User: The target is ribonuclease P protein component from Elusimicrobiota: MRAENKKNLSGSLFPENSAGKKFSFTYFERLHIQKDFDKIFKNGLRLENKNIKILVYKRNDGHIIRRLGLITTKRVGAAVIRNRTKRRLREIFRTNKHFLESGLDLIFISKPGTALLDYDSLKKNILGLLKSAELYNPE

The starting minibinder is: DIEDMIEITTEIIFLIVDMEKELEKEFGGDAYGQEIIRKLEVMRESFTSILIILLFMQYERDKREGLIDDDE

In silico complex, binder last:
């Protein structure tokens, strides 16, 4: 009988659930409270280039979680493009949040360039802006 | 539309913040200056509240139109 080559790969060292957890974007990581937005607008550091504006606020509440709020406007484009842009911004945050300083609240405010760049260029643009402010340290 | 109102509201909030900073710098020790700053703080909080409502309305509309997955 020929050897079965079905040694399953489902027993891998990194189950999909664990990997998903590491890069998840949870309800508690979403900014949605008026008081939080107000503090960020009032006290946040404004970072900006031609493609995006980012507000960053360091909380003093003892929690290490990073949180994200998104503002996309008409300048980004039609609703399909706007929602795709939101998904890309969330993914950039979700997959890179662990390299950010802890306890940060961020608001990404879209500009036309936010929607016009491809994903990798958008990611580099955002992370480069955060790195120039010493907020992002991948290693 | 909602997107126009979001843009306008966001710009108003930035303008209020910039006015508060300028008044504090120029008139921080002045009683009339402090009264204006207090009124601007109330306005900023109100416009931030409006912004949150507009963002929620945008989310609800896009959800109704099938543009948002359940996990977004």
């Amino acid at each position: 009988m020929r050897a079965e080559n079905k040694k399953n790969l489902s027993g891998s060292l990194f189950p999909e659930n664990s990997a998903g957890k590491k890069f998840s974007f949870t309800y508690f990581e979403r900014l949605h409270i008026q008081k939080d937005f107000d503090k960020i607008f009032k006290n946040g550091l404004r970072l900006e280039n031609k493609n995006i504006k980012i507000l960053v606020y360091k909380r003093n509440d003892g929690h290490i979680i990073r949180r994200l709020g998104l503002i996309t406007t008409k300048r980004v484009g039609a609703a399909v493009i706007r929602n795709r842009t939101k998904r890309r911004l969330r993914e950039i945050f979700r997959t890179n949040k662990h390299f950010l300083e802890s306890g940060l609240d961020l608001i990404f405010i879209s500009k036309p360039g936010t929607a016009l760049l491809d994903y990798d260029s958008l990611k580099k643009n955002i992370l480069g802006l955060l790195k120039s402010a010493e907020l992002y340290n991948p290693e | 539309d909602i997107e126009d109102m979001i843009e306008i509201t966001t710009e108003i909030i930035f303008l209020i913040v910039d006015m508060e900073k300028e008044l504090e710098k120029e008139f921080g020790g002045d009683a009339y200056g402090q009264e204006i700053i207090r009124k601007l703080e109330v306005m900023r909080e109100s416009f931030t509240s409006i912004l949150i409502i507009l963002l929620f309305m945008q989310y609800e509309r896009d959800k109704r139109e099938g543009l948002i997955d359940d996990d977004e």

Advisor: All structures and binding effects discussed here are computed, not measured.

User: The first trial mutates the binder with E20->H + R44->K + L51->M. E20 grazes target K42, R44 lies against target D38 and K42 and forms a salt bridge with D38, and L51 rests on target F41. What happens?

Advisor: Predicted binding is much weaker, so the starting design remains the parent sequence. K44 keeps the salt bridge but packs less against D38, H20 still grazes K42, and M51 adds target F37. These modest shifts do not explain so large a loss.

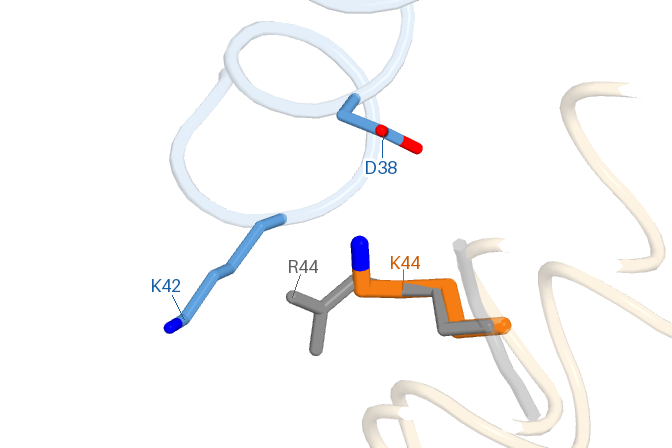
R44->K beside target D38 and K42, with the old side chain gray, the new one orange and target residues blue. Only one of the repeated predictions is pictured each time, with dashes for its possible hydrogen bonds; the description keeps to bonds found in a majority of the models.

User: What about T10->E + R44->T + S49->G? T10 in the first helix touches target F41, R44 pairs with target D38, and S49 brushes target Q34.

Advisor: This is predicted to destabilize the complex greatly. E10 trades F41 for target I109, placing a charge against a nonpolar surface. T44 cannot form the salt bridge, and binder T48 loses its hydrogen bond to D38. Either mutation could be costly.

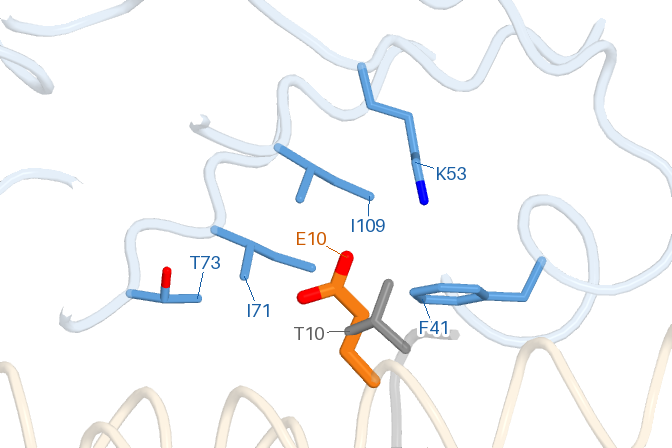
T10->E with target F41, K53, I71, T73 and I109.

User: Next is R44->K + D62->I. Further along the second helix from R44, D62 forms a salt bridge with target R82 and a hydrogen bond with target N83.

Advisor: The pair is predicted to diminish binding. K44 still pairs with target D38, but I62 only skims N83, and binder E72 loses its salt bridge to target R90. Giving up acidic contacts on this basic surface probably contributes.

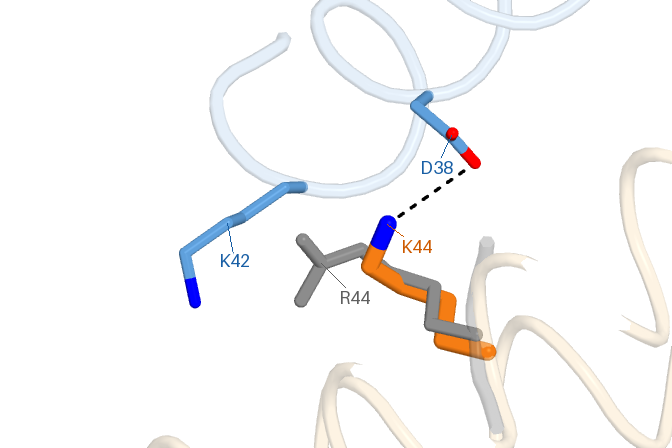
R44->K with target D38 and K42, the old binder overlaid on the new pose.

User: And D18->E + R44->K + E45->Y? D18 pairs with target R46 and R44 with target D38. E45 lies near that same aspartate and makes a backbone hydrogen bond with target Q34.

Advisor: These are predicted to impair binding severely. No reliable bound arrangement emerges, so the new contacts and the cause are unknown.

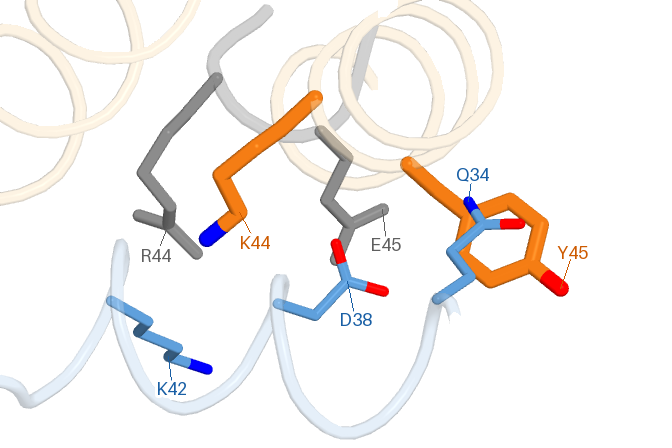
R44->K and E45->Y with target Q34, D38 and K42.

User: How does D4->G + R44->K + I52->V fare? D4 pairs with target K74, R44 with target D38, and I52 sits against target Q34 and F37.

Advisor: Predicted binding is weaker. V52 keeps both partners, whereas G4 gives up its salt bridge and may loosen the first helix. K44 again holds the salt bridge with less packing on D38, which could also matter.

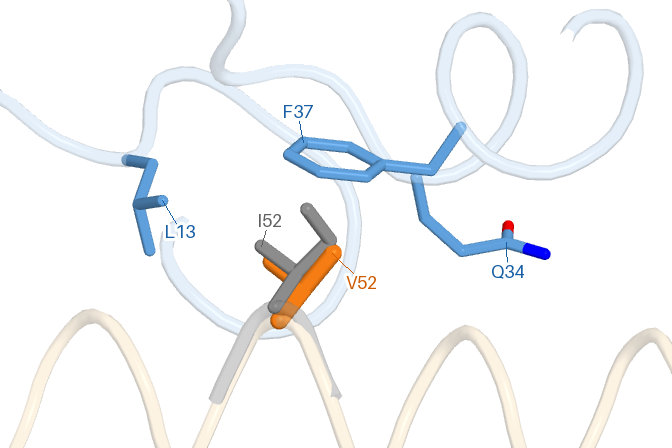
I52->V with target L13, Q34 and F37, the old binder overlaid on the new pose.

User: Take E20->D + R44->D + I52->K. E20 hardly reaches target K42, R44 bridges to target D38, and I52 covers target Q34 and F37.

Advisor: A large destabilization of the complex is predicted, with no dependable placement of the binder. In the parent's arrangement, D44 would face another acid and K52 would put a charge against an aromatic ring, both plausible penalties.

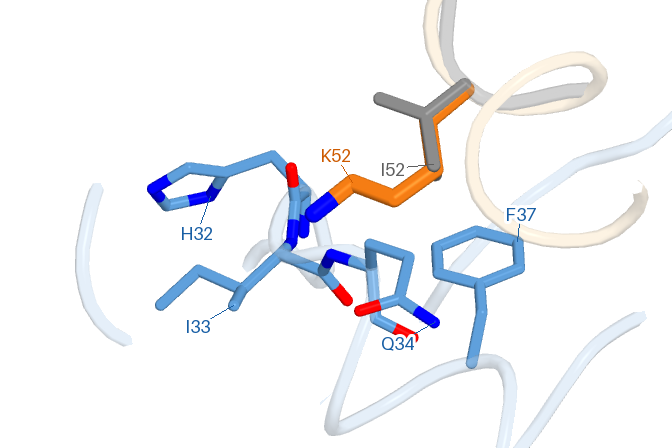
I52->K with target H32, I33, Q34 and F37, the variant overlaid on the earlier pose.

User: What does T10->V + E20->I do? T10 contacts target F41, and E20 is at the fringe by target K42.

Advisor: Predicted binding is essentially unchanged, and the parent sequence stays. V10 packs against target I71 instead, and I20 finds no lasting partner. Valine resembles threonine in size and suits the nonpolar surroundings, which may explain the tolerance.

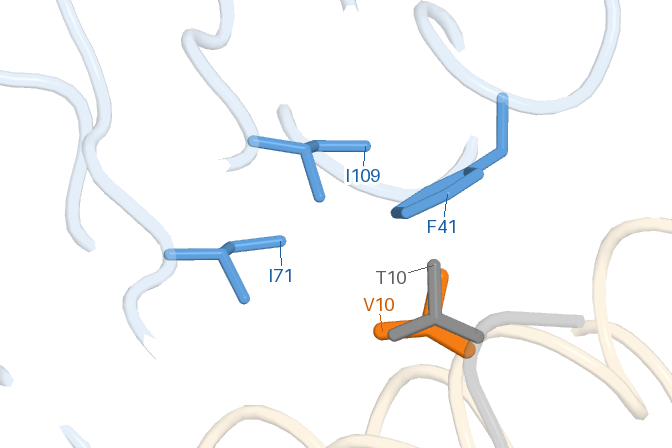
T10->V with target F41, I71 and I109.

User: Now D62->F + D71->W + E72->D. D62 engages target R82 and N83. In the binder's tail, D71 and E72 make backbone hydrogen bonds with target R30, and E72 pairs with target R87 and R90.

Advisor: The combination is predicted to impair binding. W71 settles on target F14, but F62 and D72 make only glancing contacts. The new aromatic packing apparently cannot replace the lost salt bridges and hydrogen bonds.

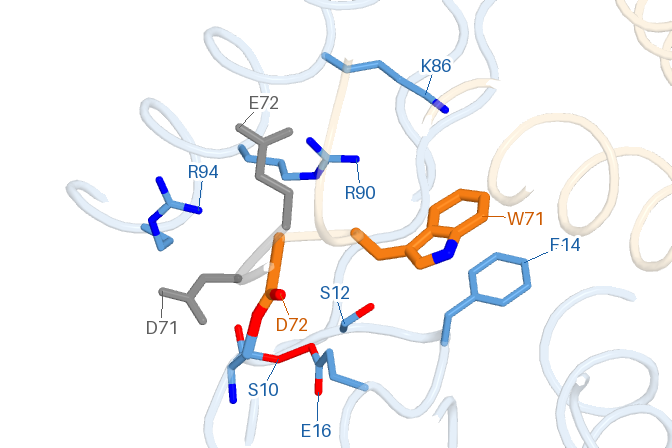
D71->W and E72->D with target residues including F14, K86 and R90, the old binder overlaid on the new pose.

User: Consider R44->W + S49->H + D62->L. R44 pairs with target D38, S49 skims target Q34, and D62 holds target R82 and N83.

Advisor: Predicted binding is far weaker, and the binder's position is too uncertain to describe new contacts. Replacing both charged residues with hydrophobic ones removes their capacity for salt bridges, a possible cause.

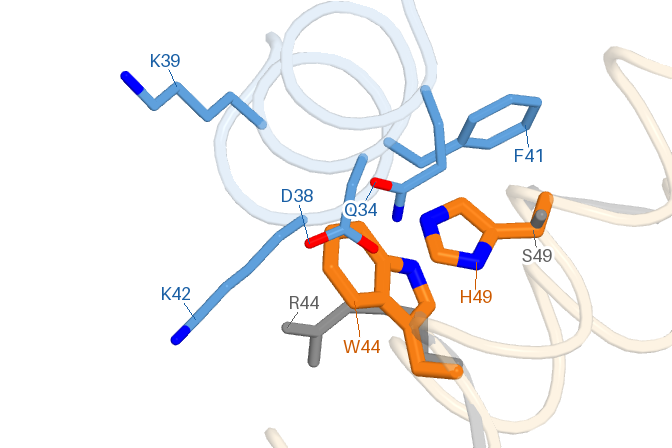
R44->W and S49->H with target Q34, D38, K39, F41 and K42, the variant overlaid on the earlier pose.

User: What of E7->H + R44->I? E7 lies against target T73 and R75, and R44 against target D38 and K42.

Advisor: They are predicted to diminish binding sharply. H7 keeps only T73, and I44 only K42. Each loses an oppositely charged neighbor, so poorer charge matching is a likely reason.

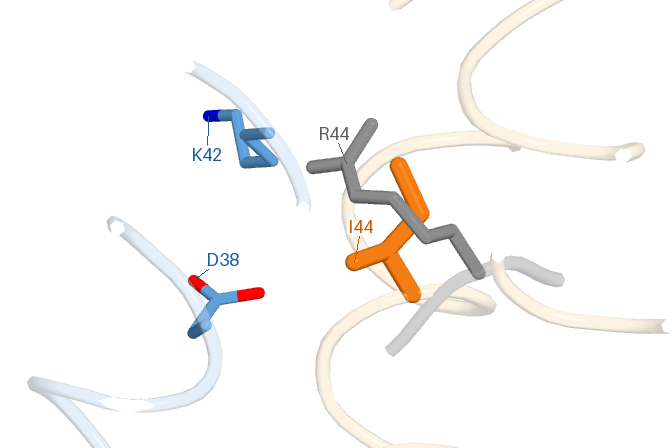
R44->I with target D38 and K42.

User: Then comes E45->K + S49->G. E45 makes a backbone hydrogen bond with target Q34 and sits near target D38, while S49 just brushes Q34.

Advisor: This is predicted to stabilize the complex, and it becomes the parent sequence. K45 preserves the hydrogen bond, and G49 remains marginal. Relief of the repulsion between E45 and D38 is the likeliest explanation, though the two mutations are not tested separately.

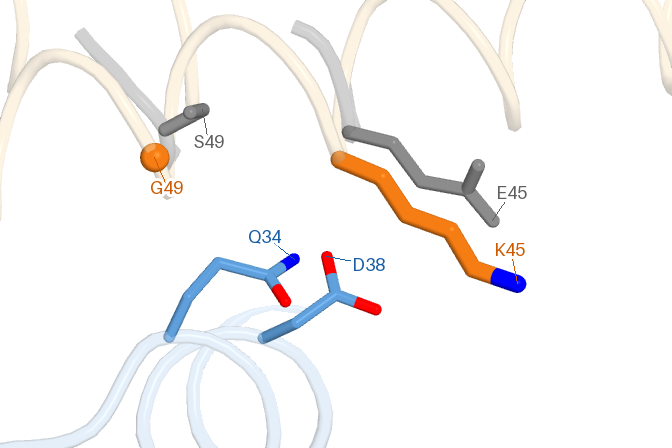
E45->K and S49->G with target Q34 and D38.

User: On that parent, what about E3->P + F56->R + Q58->E? E3 pairs with target R82, F56 has no consistent partner, and Q58 hydrogen-bonds to target K86.

Advisor: The trio is predicted to boost binding, and all three carry forward into the parent sequence. P3 packs against target K74 and R82, and R56 hydrogen-bonds to the backbone of target H32. E58 forms salt bridges with R82 and K86, plausibly making up for those that binder positions 3 and 62 lose with R82.

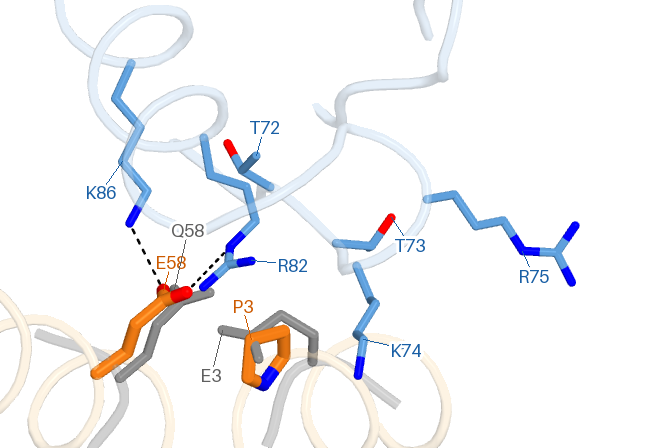
E3->P and Q58->E with target T72, T73, K74, R75, R82 and K86.

User: How about P3->Y + R44->D? P3 rests on target K74 and R82, and R44 still pairs with target D38.

Advisor: Predicted binding weakens. Y3 retains its neighbors and adds target T72, but D44 turns attraction to D38 into repulsion, the more obvious suspect. Binder E58 also loses its salt bridge to R82.

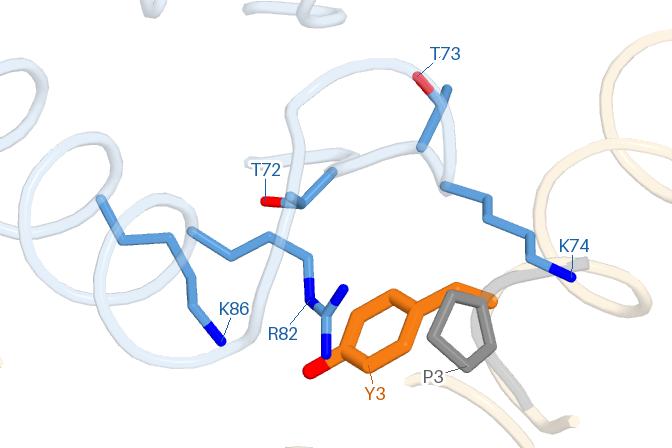
P3->Y with target T72, T73, K74, R82 and K86.

User: And V17->I + R56->S + E58->Q? V17 touches target K42, R56 bonds to the backbone of target H32, and E58 pairs with target R82 and K86.

Advisor: These are predicted to destabilize the complex. I17 shifts to target F41, S56 loses hold of H32, and neutral Q58 only grazes R82. This supports a role for R56, E58 or both in the earlier gain.

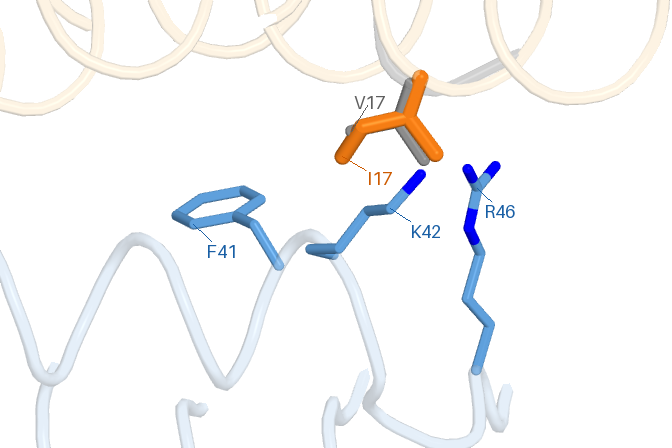
V17->I with target F41, K42 and R46.

User: What happens with I6->L + G49->A? I6 lightly touches target I71 and T72, and G49 target Q34.

Advisor: No real change in binding is predicted, so the parent sequence is kept. L6 skims T72 and A49 skims Q34. Both positions seem peripheral enough to accept conservative swaps.

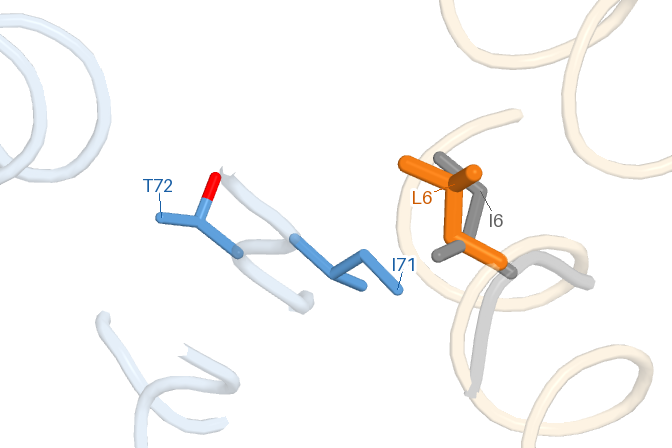
I6->L with target I71 and T72.

User: Next, I52->G + D71->E. I52 now nestles against target H32, I33, Q34 and F37, while D71 scarcely meets target R30.

Advisor: The pair is predicted to impair binding. E71 is as marginal as before, but G52 makes no stable contact. Removing that side chain probably leaves a gap over F37, and glycine may also weaken the helix.

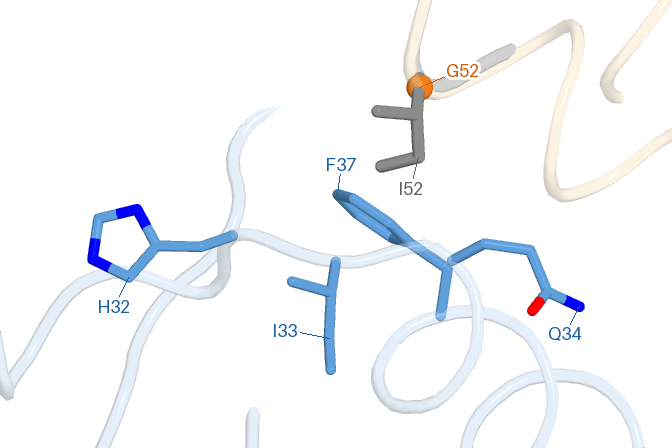
I52->G with target H32, I33, Q34 and F37.

User: What about G49->A + L67->Y? G49 is at the edge of target Q34. L67, in the tail, touches target A79 and makes a backbone hydrogen bond with target R87.

Advisor: Predicted binding stays about level, and neither mutation is adopted. Y67 keeps both contacts and adds target V80, to no evident benefit. A49 again grazes Q34, suggesting glycine is not essential there.

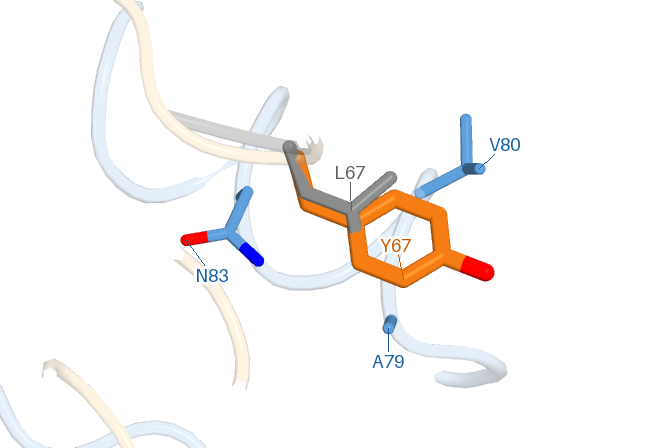
L67->Y with target A79, V80 and N83.

User: How does T48->H + E72->D do? T48 fits among target Q34, F37 and D38, and E72 now only brushes target R30 and R90.

Advisor: It is predicted to diminish binding greatly. Yet H48 adds target F41 and a hydrogen bond to D38, and D72 forms a backbone hydrogen bond with R30 and a salt bridge with R90. These contacts do not explain the loss, though histidine may be too bulky for this central site.

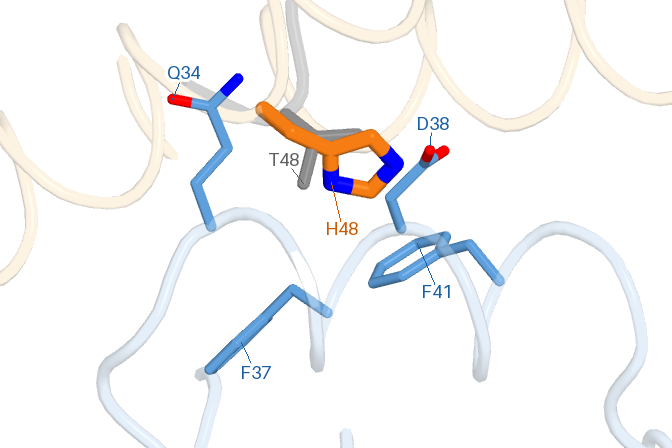
T48->H with target Q34, F37, D38 and F41.

User: And I52->V + D70->P? I52 contacts target H32, I33, Q34 and F37, and D70 has no regular partner.

Advisor: The complex is predicted to be about as stable as before, so the parent sequence stands. V52 keeps Q34 and F37, apparently enough here, and P70 stays unengaged. This suggests the earlier loss involving valine came from D4->G or R44->K.

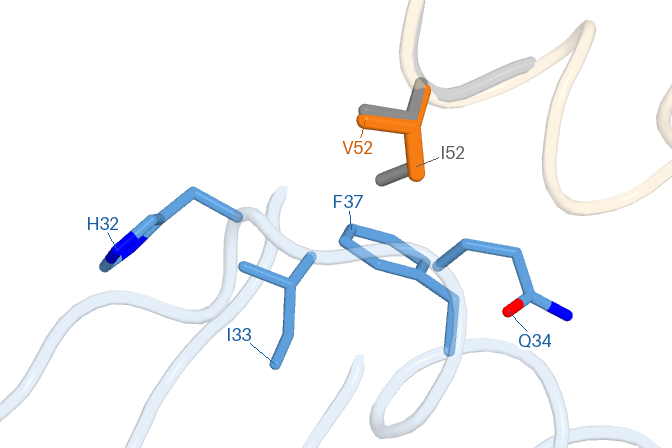
I52->V with target H32, I33, Q34 and F37.

User: Which design is best overall?

Advisor: It carries E3->P + E45->K + S49->G + F56->R + Q58->E, with a confidently modelled interface and predicted binding far stronger than at the start. Its sequence is: DIPDMIEITTEIIFLIVDMEKELEKEFGGDAYGQEIIRKLEVMRKSFTGILIILLRMEYERDKREGLIDDDE

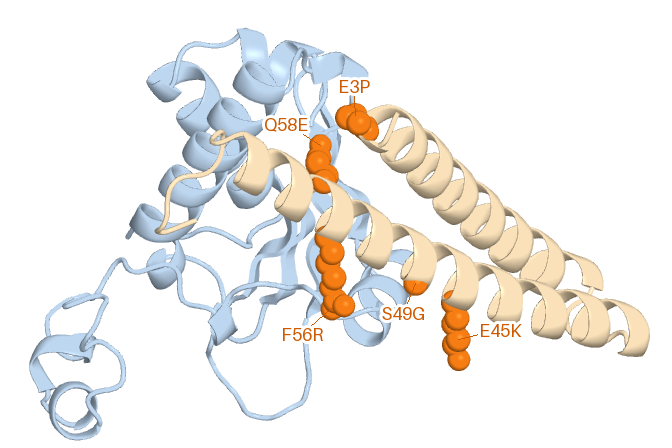
The final complex, target pale blue and binder pale orange, with side chains that differ from the start as orange spheres.

User: What does this target want from a binder?

Advisor: The predictions favor a nonpolar center surrounded by matched charges. Binder T10, I13, F14, L51, I52 and L55 cover the surface around target F37 and F41, although I13, F14 and L55 are never varied. Position 52 suits isoleucine or valine, and positions 10 and 48 appear to prefer compact, uncharged side chains.

Near target D38, the favored pair is R44 and K45. Every variant replacing R44, even with lysine, has weaker predicted binding, though each carries other mutations too. Binder R56 reaches the backbone of target H32. Acids suit the target's basic rim: D4 at K74, E7 at R75, D18 at R46, and E58 at R82 and K86, with D62 hydrogen-bonding to N83.

The predictions argue against acids facing D38, charges in the nonpolar center, glycine at 52, bulk at 48 and hydrophobic replacements for D62. Binder positions 6, 20, 49, 67 and 70 appear more forgiving.